# Mutating a nanobody against PilT

The target is the twitching motility protein PilT from Bacillota, possibly a single domain of it.

Target sequence: MVKFIVGEKGTGKTKMMISMANEASKASKGHVVYIDRDKNHMYDLDRSLRFINAGDFQIENLKAFYGFLCGVISQNFDIETIFIDGIKVISDAEEECLKQFVENLENLNKKFEVDFIVSMSRNPNNVPEFLKSYF

Starting nanobody, numbered sequentially along the chain: EVQLLESGGGEVQPGGSLRLSCAASGFIVGESILHWYRQAPGKQREWVSTIVFGILELYASSVKGRFTISRDNAKNTLYLQMSSLRAEDTAVYYCAKRATNDPLDREPGYWGQGTLVTVKP

Predicted starting complex, target first:
């Protein structure tokens, strides 16, 4: 599945994402990846999941981020769920780019059986219509 | 006051199906971390399934593909649809709620009284 957690800054999205990741890690015994912009939330995460600081890699657009995700999956085909939190290029994406990115996530989900849960800092009433089916 | 009331247990033949319900009050089901656990006679209580904020559905490997967790926000009710039931699924089934949504609080704080499921040999 592909899911988006959309809300403005300070609405508790990161706490929800961390809670979901910790529960998923219990079920998957460490087949969970959490991708964040920085290390500030790492200490709240279960030690059995893999944390990735995307801020280390200067990812400038959604195409680059998609390539990054492909690299993560290619290194470990046992990954069941990837949590993507605090990634500015996703939250700031225009509709055309976002639509292509979501289609790419669906294709990865079908091929590798990896679920994606993505946070997005935006007003949930001010997103492209196509994205609402992923809420 | 948080209350959880399970129902829908009973006797079933192997390969059969049951749907368990957990009527909730004192909190909103869709904004919570909710679980199903089960306890067979003489065994420790074991985790079965979790739904997180109505978004993420998780299953123990022993039930994956046979059981489905869901909720109905209008009825404020949690469900467990069980299919392809086996003798080893015989247990008292409990719904449970995390006391808080805090990521550091990982254990259930509230439990229902349970509903018995018996799969006949």
């Amino acid at each position: 599945m592909v899911k988006f957690i959309v809300g403005e800054k300070g609405t508790g999205k990161t706490k929800m994402m961390i809670s979901m990741a910790n529960e998923a890690s219990k079920a998957s015994k460490g087949h969970v990846v959490y991708i964040d912009r920085d290390k500030n939330h790492m200490y709240d995460l279960d030690r059995s999941l893999r944390f990735i600081n995307a801020g280390d890699f200067q990812i400038e657009n959604l195409k680059a981020f998609y390539g990054f995700l492909c690299g993560v999956i290619s290194q470990n085909f046992d990954i069941e769920t990837i949590f993507i939190d605090g990634i500015k290029v996703i939250s700031d994406a225009e509709e055309e780019c976002l639509k292509q990115f979501v289609e790419n996530l669906e294709n990865l989900n079908k091929k590798f059986e990896v679920d994606f849960i993505v946070s997005m800092s935006r007003n949930p009433n001010n997103v492209p219509e196509f994205l609402k089916s992923y809420f | 006051e948080v209350q959880l009331l399970e129902s829908g247990g009973g006797e079933v033949q192997p390969g059969g199906s049951l749907r368990l319900s957990c009527a909730a009050s004192g909190f909103i089901v869709g904004e919570s971390i909710l679980h199903w656990y089960r306890q067979a006679p003489g065994k420790q209580r074991e985790w079965v399934s979790t739904i997180v904020f109505g978004i993420l559905e998780l299953y123990a490997s022993s039930v994956k593909g046979r059981f489905t967790i869901s909720r109905d926000n209008a009825k404020n009710t949690l469900y467990l649809q069980m299919s392809s039931l086996r003798a080893e699924d015989t247990a008292v089934y409990y719904c449970a709620k995390r006391a808080t949504n805090d990521p550091l609080d990982r254990e259930p704080g509230y439990w229902g009284q349970g509903t018995l499921v018996t799969v006949k040999p």

All structures and binding effects here are computed predictions, not laboratory measurements.

## Round 1: Leu58Tyr

With Leu58Tyr, is the binder predicted to hold the target more firmly?

Result: No, less firmly. In the binder's CDR2 loop, Leu58 rests against the target's helical residues Glu23, Ala24 and Ala27. Tyrosine keeps the alanines but loses Glu23, suggesting that its broad ring fits this surface less well. The starting design remains the template, the best design so far.

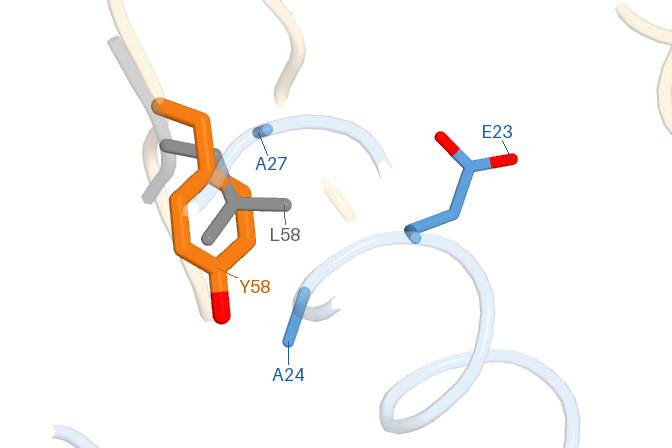
Leu58Tyr, with the old side chain gray, the new one orange, and target Glu23, Ala24 and Ala27 blue. Each close-up shows one of several predicted models, with close polar atoms joined by dashes; the description keeps to bonds found in a majority of the models.

## Round 2: Phe53Thr

Does Phe53Thr strengthen or weaken the modelled complex?

Result: It weakens it. Phe53 in CDR2 covers target Met16, Ser19 and Met20, whereas threonine only grazes Met16. Binder Ile55 picks up target Met16 and binder Leu104 reaches target Leu45, but these gains apparently cannot replace the large nonpolar ring. The template keeps phenylalanine.

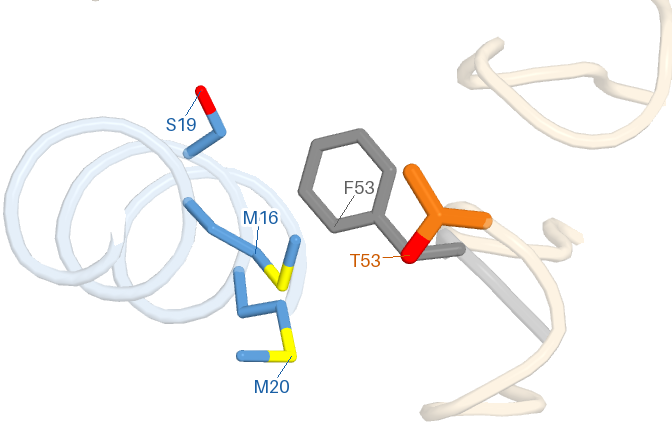
Phe53Thr beside target Met16, Ser19 and Met20.

## Round 3: Phe53Val and Asn101Leu

After Phe53Val and Asn101Leu, how well is the nanobody expected to bind?

Result: Probably far less well than before. Valine shrinks the side chain covering the target's methionines, while leucine replaces a polar CDR3 residue that has a backbone hydrogen bond with target Ser19. No reliable binding arrangement emerges, and the blame cannot be divided. Both mutations are dropped.

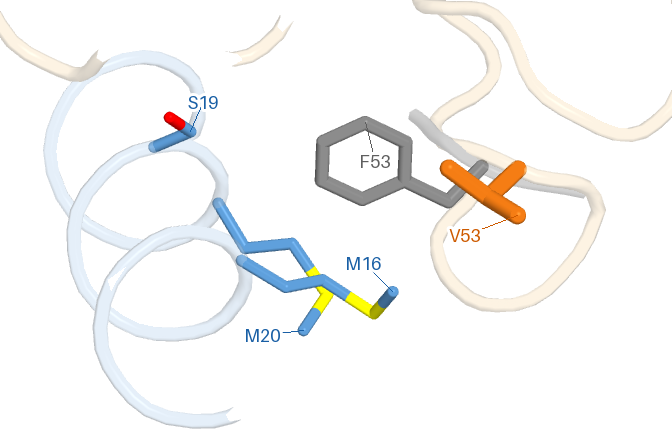
Phe53Val with target Met16, Ser19 and Met20.

## Round 4: Leu56Phe and Pro103Leu

Do Leu56Phe and Pro103Leu give a firmer predicted hold on the target?

Result: No, a looser one. In CDR2, Phe56 extends beyond target Met20 to Met1, Ala24, Phe83 and Ile117. In CDR3, Leu103 retains target Ile18, adding Asp44 and a backbone hydrogen bond with Asn22. Binder Ile55 gains a backbone hydrogen bond with target Lys3, but binder Phe53 loses target Met20. That loss, or the removal of proline's rigidity, may outweigh the additions. The template stands.

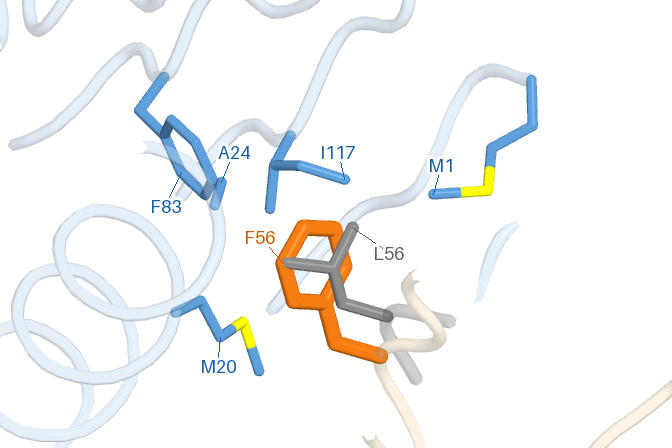
Leu56Phe among target Met1, Met20, Ala24, Phe83 and Ile117.

## Round 5: Arg98Ser and Arg106Gly

Do Arg98Ser and Arg106Gly strengthen or weaken the predicted complex?

Result: They weaken it greatly. In the template's CDR3, Arg98 forms a salt bridge with target Glu23, while Arg106 forms one with target Asp46 and also touches Lys26. The variant cannot be placed with confidence. Shortening both side chains may leave the loop poorly supported, especially with flexible glycine. Neither mutation is kept.

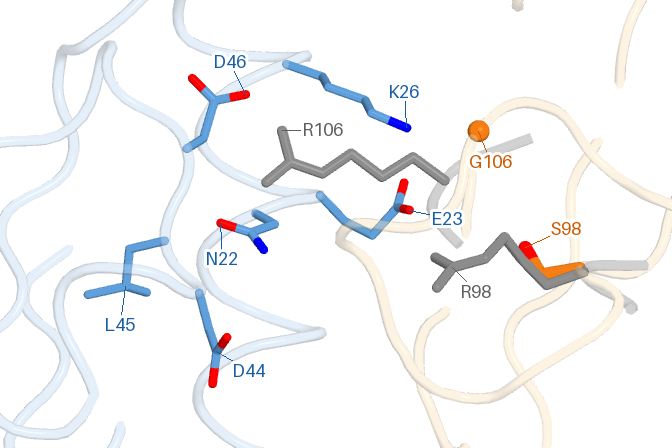
Arg98Ser and Arg106Gly overlaid on the template's pose, near target Glu23, Lys26 and Asp46.

## Round 6: Ile33Arg and Leu104Thr

How well is the nanobody predicted to bind after Ile33Arg and Leu104Thr?

Result: Probably better than before. Ile33 in CDR1 simply leans on target Glu23; arginine keeps that contact and adds a salt bridge. In CDR3, Thr104 settles against target Asp44, which leucine hardly reaches, and binder Pro103 gains target Lys15 and Ser19. Both mutations plausibly give an acidic neighbour a more suitable partner, though neither is tested alone. Both enter the template.

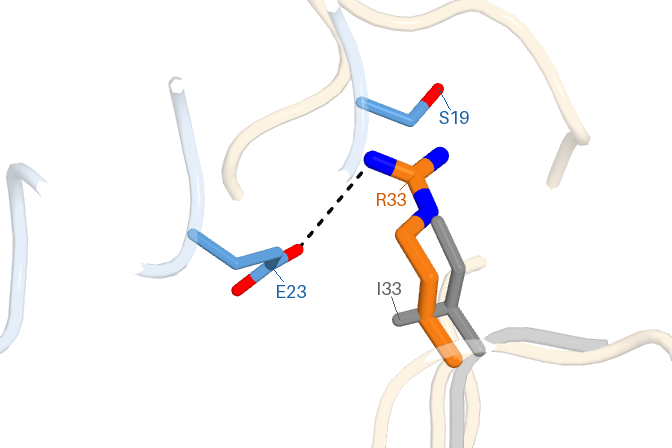
Ile33Arg beside target Ser19 and Glu23.

## Round 7: Leu56Arg

With Leu56Arg, is the binder expected to grip the target more firmly?

Result: No, far less firmly. Binder Leu56 lies against target Met20, and with arginine there is no dependable model of the complex. A likely reason is the cost of burying a charge in this largely nonpolar patch. Leucine stays.

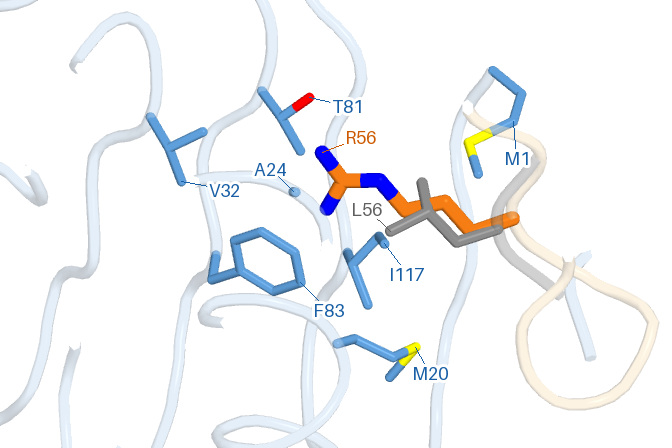
Leu56Arg overlaid on the template's pose, near target Met20, Ala24, Phe83 and Ile117.

## Round 8: Leu58Val and Pro103Ser

Is the computed complex stronger or weaker with Leu58Val and Pro103Ser?

Result: Much weaker. The template's Leu58 spans target Glu23, Ala24 and Ala27, while its Pro103 meets target Lys15, Ile18 and Ser19 and shares a backbone hydrogen bond with Asn22. The variant's placement is uncertain. Valine may be too short, serine may loosen CDR3, or both. The pair is discarded.

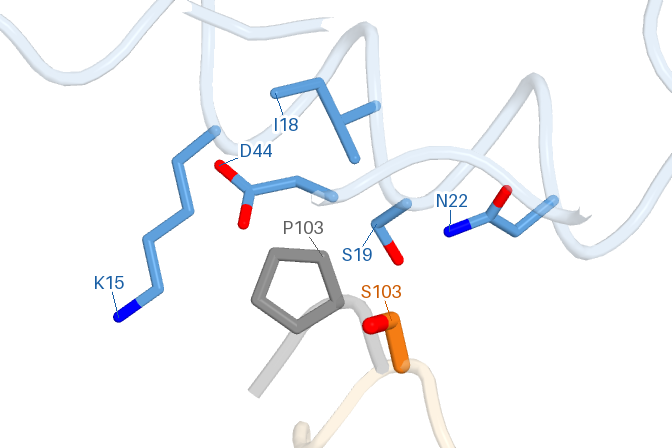
Pro103Ser with target Lys15, Ile18, Ser19, Asn22 and Asp44.

## Round 9: Arg106Thr

After Arg106Thr, how well is the nanobody expected to bind?

Result: Probably better than before. Binder residue 106 keeps its backbone hydrogen bond with target Lys26 but gives up the salt bridge with target Asp46, so the contacts do not explain the gain. Perhaps a short, neutral side chain is easier to accommodate beside the lysine's positive charge. Thr106 joins the template.

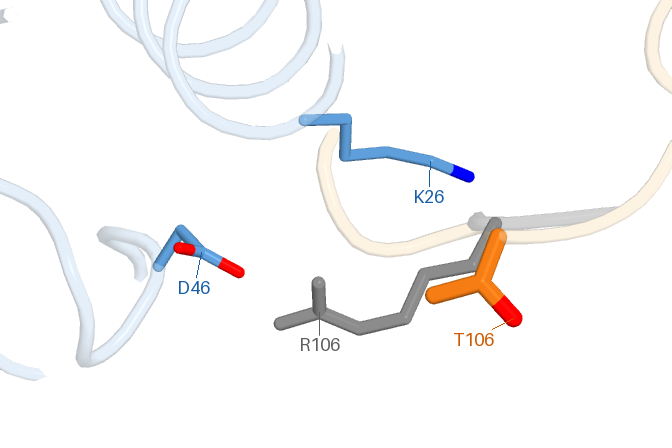
Arg106Thr beside target Lys26 and Asp46.

## Round 10: Thr50Asn and Val52Pro

Do Thr50Asn and Val52Pro make the predicted hold firmer?

Result: No, they make it much looser. In CDR2, Thr50 only brushes target Glu23, but Val52 sits against both Met20 and Glu23. No convincing arrangement is found for the variant. Proline restricts the backbone and may distort the loop, although asparagine could also contribute. The template is unchanged.

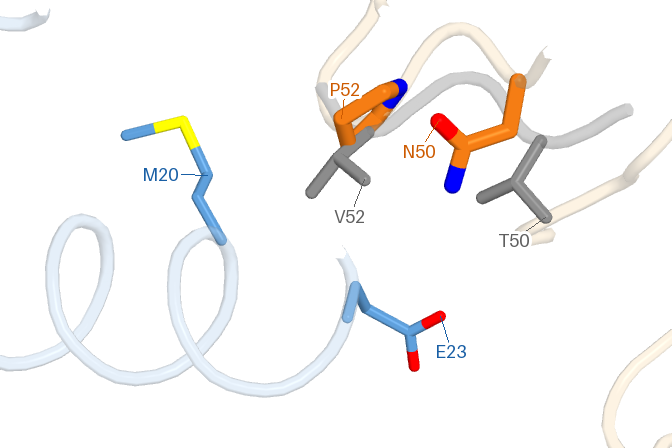
Thr50Asn and Val52Pro with target Met20 and Glu23.

## Round 11: Ser32Asp and Arg98Asn

Do Ser32Asp and Arg98Asn strengthen or weaken the modelled complex?

Result: They strengthen it. Binder Arg98 pairs with target Glu23 but also lies near the positive Lys26. Asparagine hydrogen-bonds to Glu23 instead, plausibly relieving repulsion, and binder Thr106 gains contact with target Asn22 and Glu23. Position 32 in CDR1 has no consistent target contact before or after, though an indirect effect remains possible. Both mutations are carried forward.

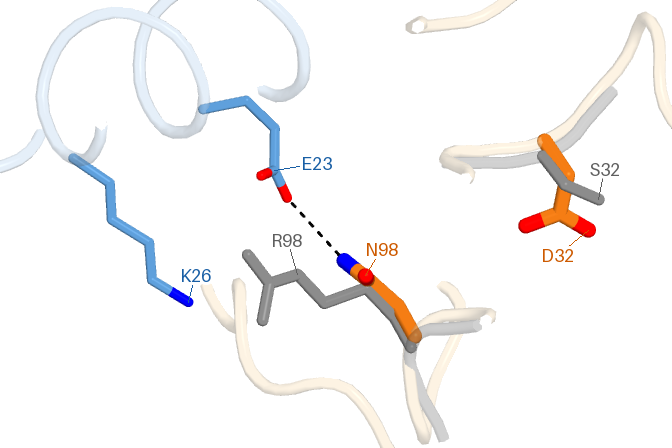
Ser32Asp and Arg98Asn with target Glu23 and Lys26.

## Round 12: Thr104Tyr and Thr106Arg

How well is the nanobody predicted to bind after Thr104Tyr and Thr106Arg?

Result: Probably far less well than before. Binder Tyr104 adds a hydrogen bond to target Asp44, and Arg106 regains the salt bridge with target Asp46 while bonding to the backbone of Asn22. However, position 106 loses its packing against target Lys26, and binder Asn98 loses its hydrogen bond to target Glu23. The bulkier pair may disturb the fit of CDR3. Both threonines stay.

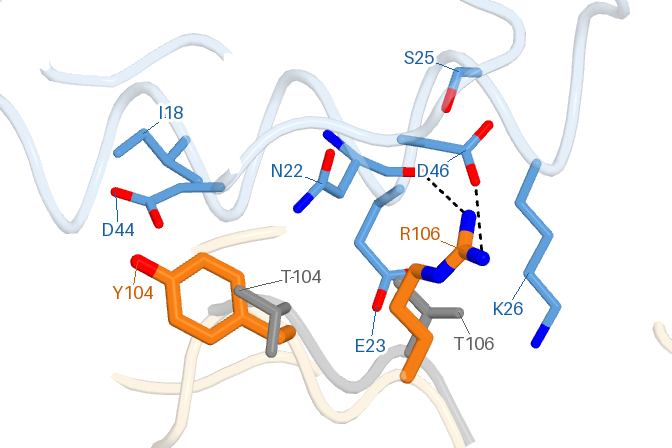
Thr104Tyr and Thr106Arg among target Asn22, Glu23, Lys26, Asp44 and Asp46.

## Round 13: Phe53Ala and Pro103Tyr

With Phe53Ala and Pro103Tyr, is the binder expected to hold on more firmly?

Result: No, less firmly. Binder Ala53 gives up target Met16, Ser19 and Met20, although binder Ile55 picks up Met16. Tyr103 preserves proline's contacts and adds target Asp44. The missing Phe53 ring is the likelier cause, in line with round 2, but this pair does not isolate it. Neither mutation is kept.

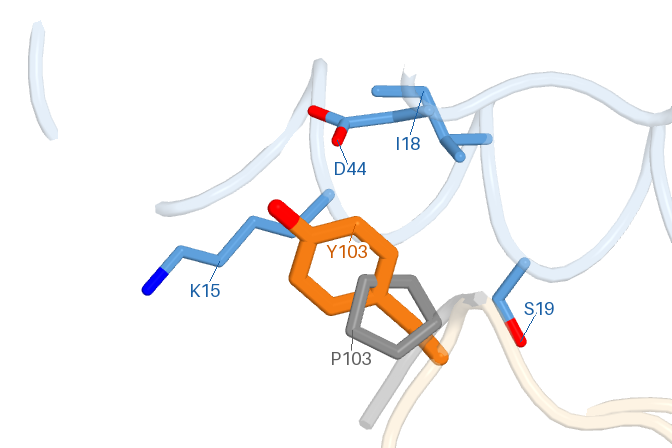
Pro103Tyr beside target Lys15, Ile18, Ser19 and Asp44.

## Round 14: Thr104Ala and Pro108Lys

Do Thr104Ala and Pro108Lys strengthen or weaken the predicted complex?

Result: They weaken it. In CDR3, Ala104 still meets target Asp44, and Lys108 trades proline's faint contact with target Lys26 for a salt bridge with Glu23. Meanwhile, binder Thr106 loses its backbone hydrogen bond with target Lys26, suggesting a loop shift that costs more than the new charge pair returns. The template stands.

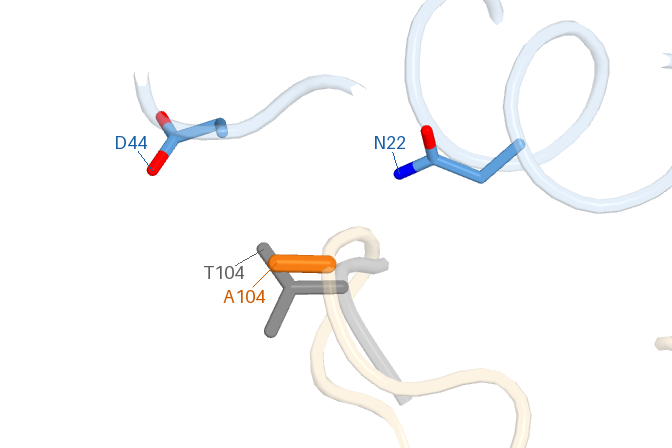
Thr104Ala with target Asn22 and Asp44.

## Round 15: Leu58His

After Leu58His, how well is the nanobody expected to bind?

Result: Probably much less well than before. Binder Leu58 covers target Glu23, Ala24 and Ala27, and the histidine variant has no trustworthy placement. A polar ring probably suits this alanine-rich surface poorly. Together with the tyrosine and valine variants, this suggests that leucine's shape and nonpolar character both matter. Leucine is retained.

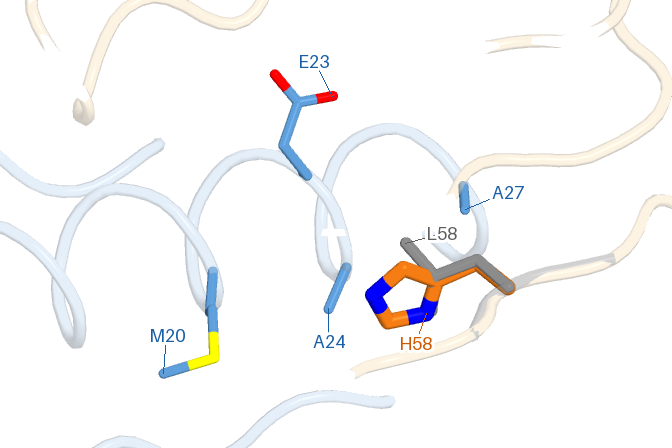
Leu58His overlaid on the template's pose, with target Met20, Glu23, Ala24 and Ala27.

## Round 16: Phe53Tyr and Thr106Tyr

Do Phe53Tyr and Thr106Tyr give a firmer computed grip?

Result: No, a far weaker one. Binder Tyr53 keeps phenylalanine's contacts and adds a hydrogen bond to target Ser19. Binder Tyr106 bonds to target Asp46 but loses contact with Glu23 and the backbone hydrogen bond with Lys26. Those losses, or the cost of stripping water from the Tyr53 hydroxyl, may be responsible. Both mutations are dropped.

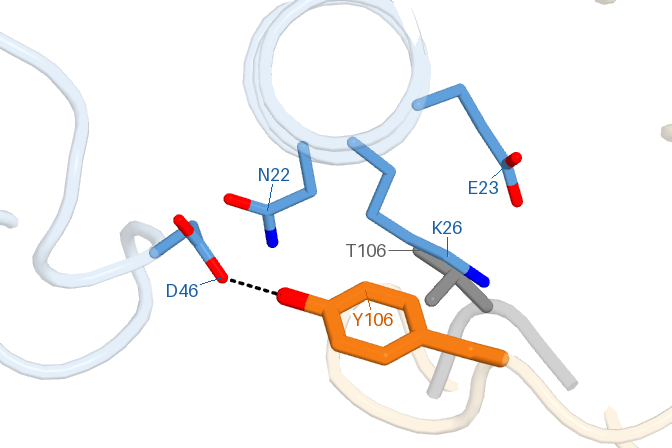
Thr106Tyr among target Asn22, Glu23, Lys26 and Asp46.

## Round 17: Thr106Asn

Does Thr106Asn strengthen or weaken the modelled complex?

Result: It weakens it. Asparagine maintains the contacts with target Lys26 but loses Asn22 and Glu23, and binder Asn98 no longer hydrogen-bonds to target Glu23. Threonine's compact, branched shape may seat CDR3 better against the helix, and it stays in the template.

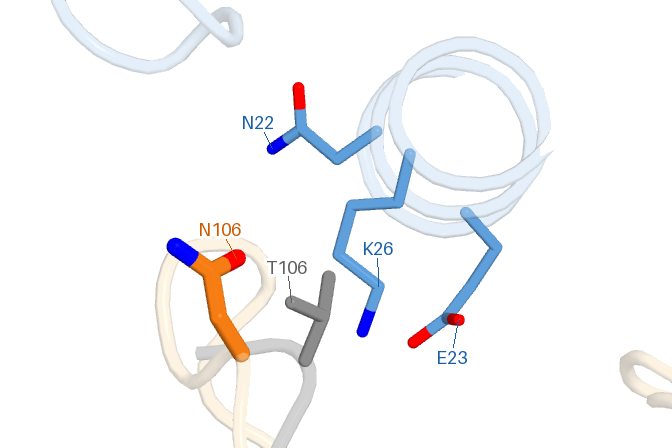
Thr106Asn beside target Asn22, Glu23 and Lys26.

## The resulting design

The best design is the template from round 11, carrying Ser32Asp, Ile33Arg, Arg98Asn, Leu104Thr and Arg106Thr. It is predicted to bind far better than the starting nanobody, with a confidently modelled interface.

Final sequence: EVQLLESGGGEVQPGGSLRLSCAASGFIVGEDRLHWYRQAPGKQREWVSTIVFGILELYASSVKGRFTISRDNAKNTLYLQMSSLRAEDTAVYYCAKNATNDPTDTEPGYWGQGTLVTVKP

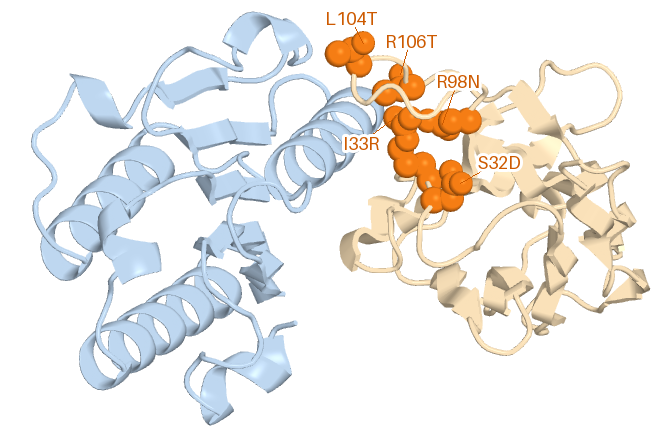
The whole final complex, with the target pale blue, the binder pale orange and the mutated side chains as orange spheres.

## What this target wants from a binder

The predictions favor a nonpolar CDR2 around target Met20 and the neighbouring helix surface. Binder Val52, Phe53, Ile55, Leu56 and Leu58 supply it, with framework Trp47 against target Ala27. Single mutations support phenylalanine at 53 and leucine at 56 and 58.

Around target Glu23 and Lys26, they favor polar partners: binder Arg33 for a salt bridge with the glutamate, neutral Asn98 for a hydrogen bond to it, and compact Thr106 against the helix. Binder Pro103 against target Lys15, Ile18 and Ser19, and binder Thr104 against target Asp44, complete the interface. Of these preferences, only Thr106 is tested alone.

The predictions argue against shrinking binder residue 53, placing a positive charge at 56 or a ring at 58, enlarging 106 and, less certainly, putting proline at 52. An added salt bridge or hydrogen bond is no guarantee of better predicted binding, particularly when existing contacts along the helix are lost.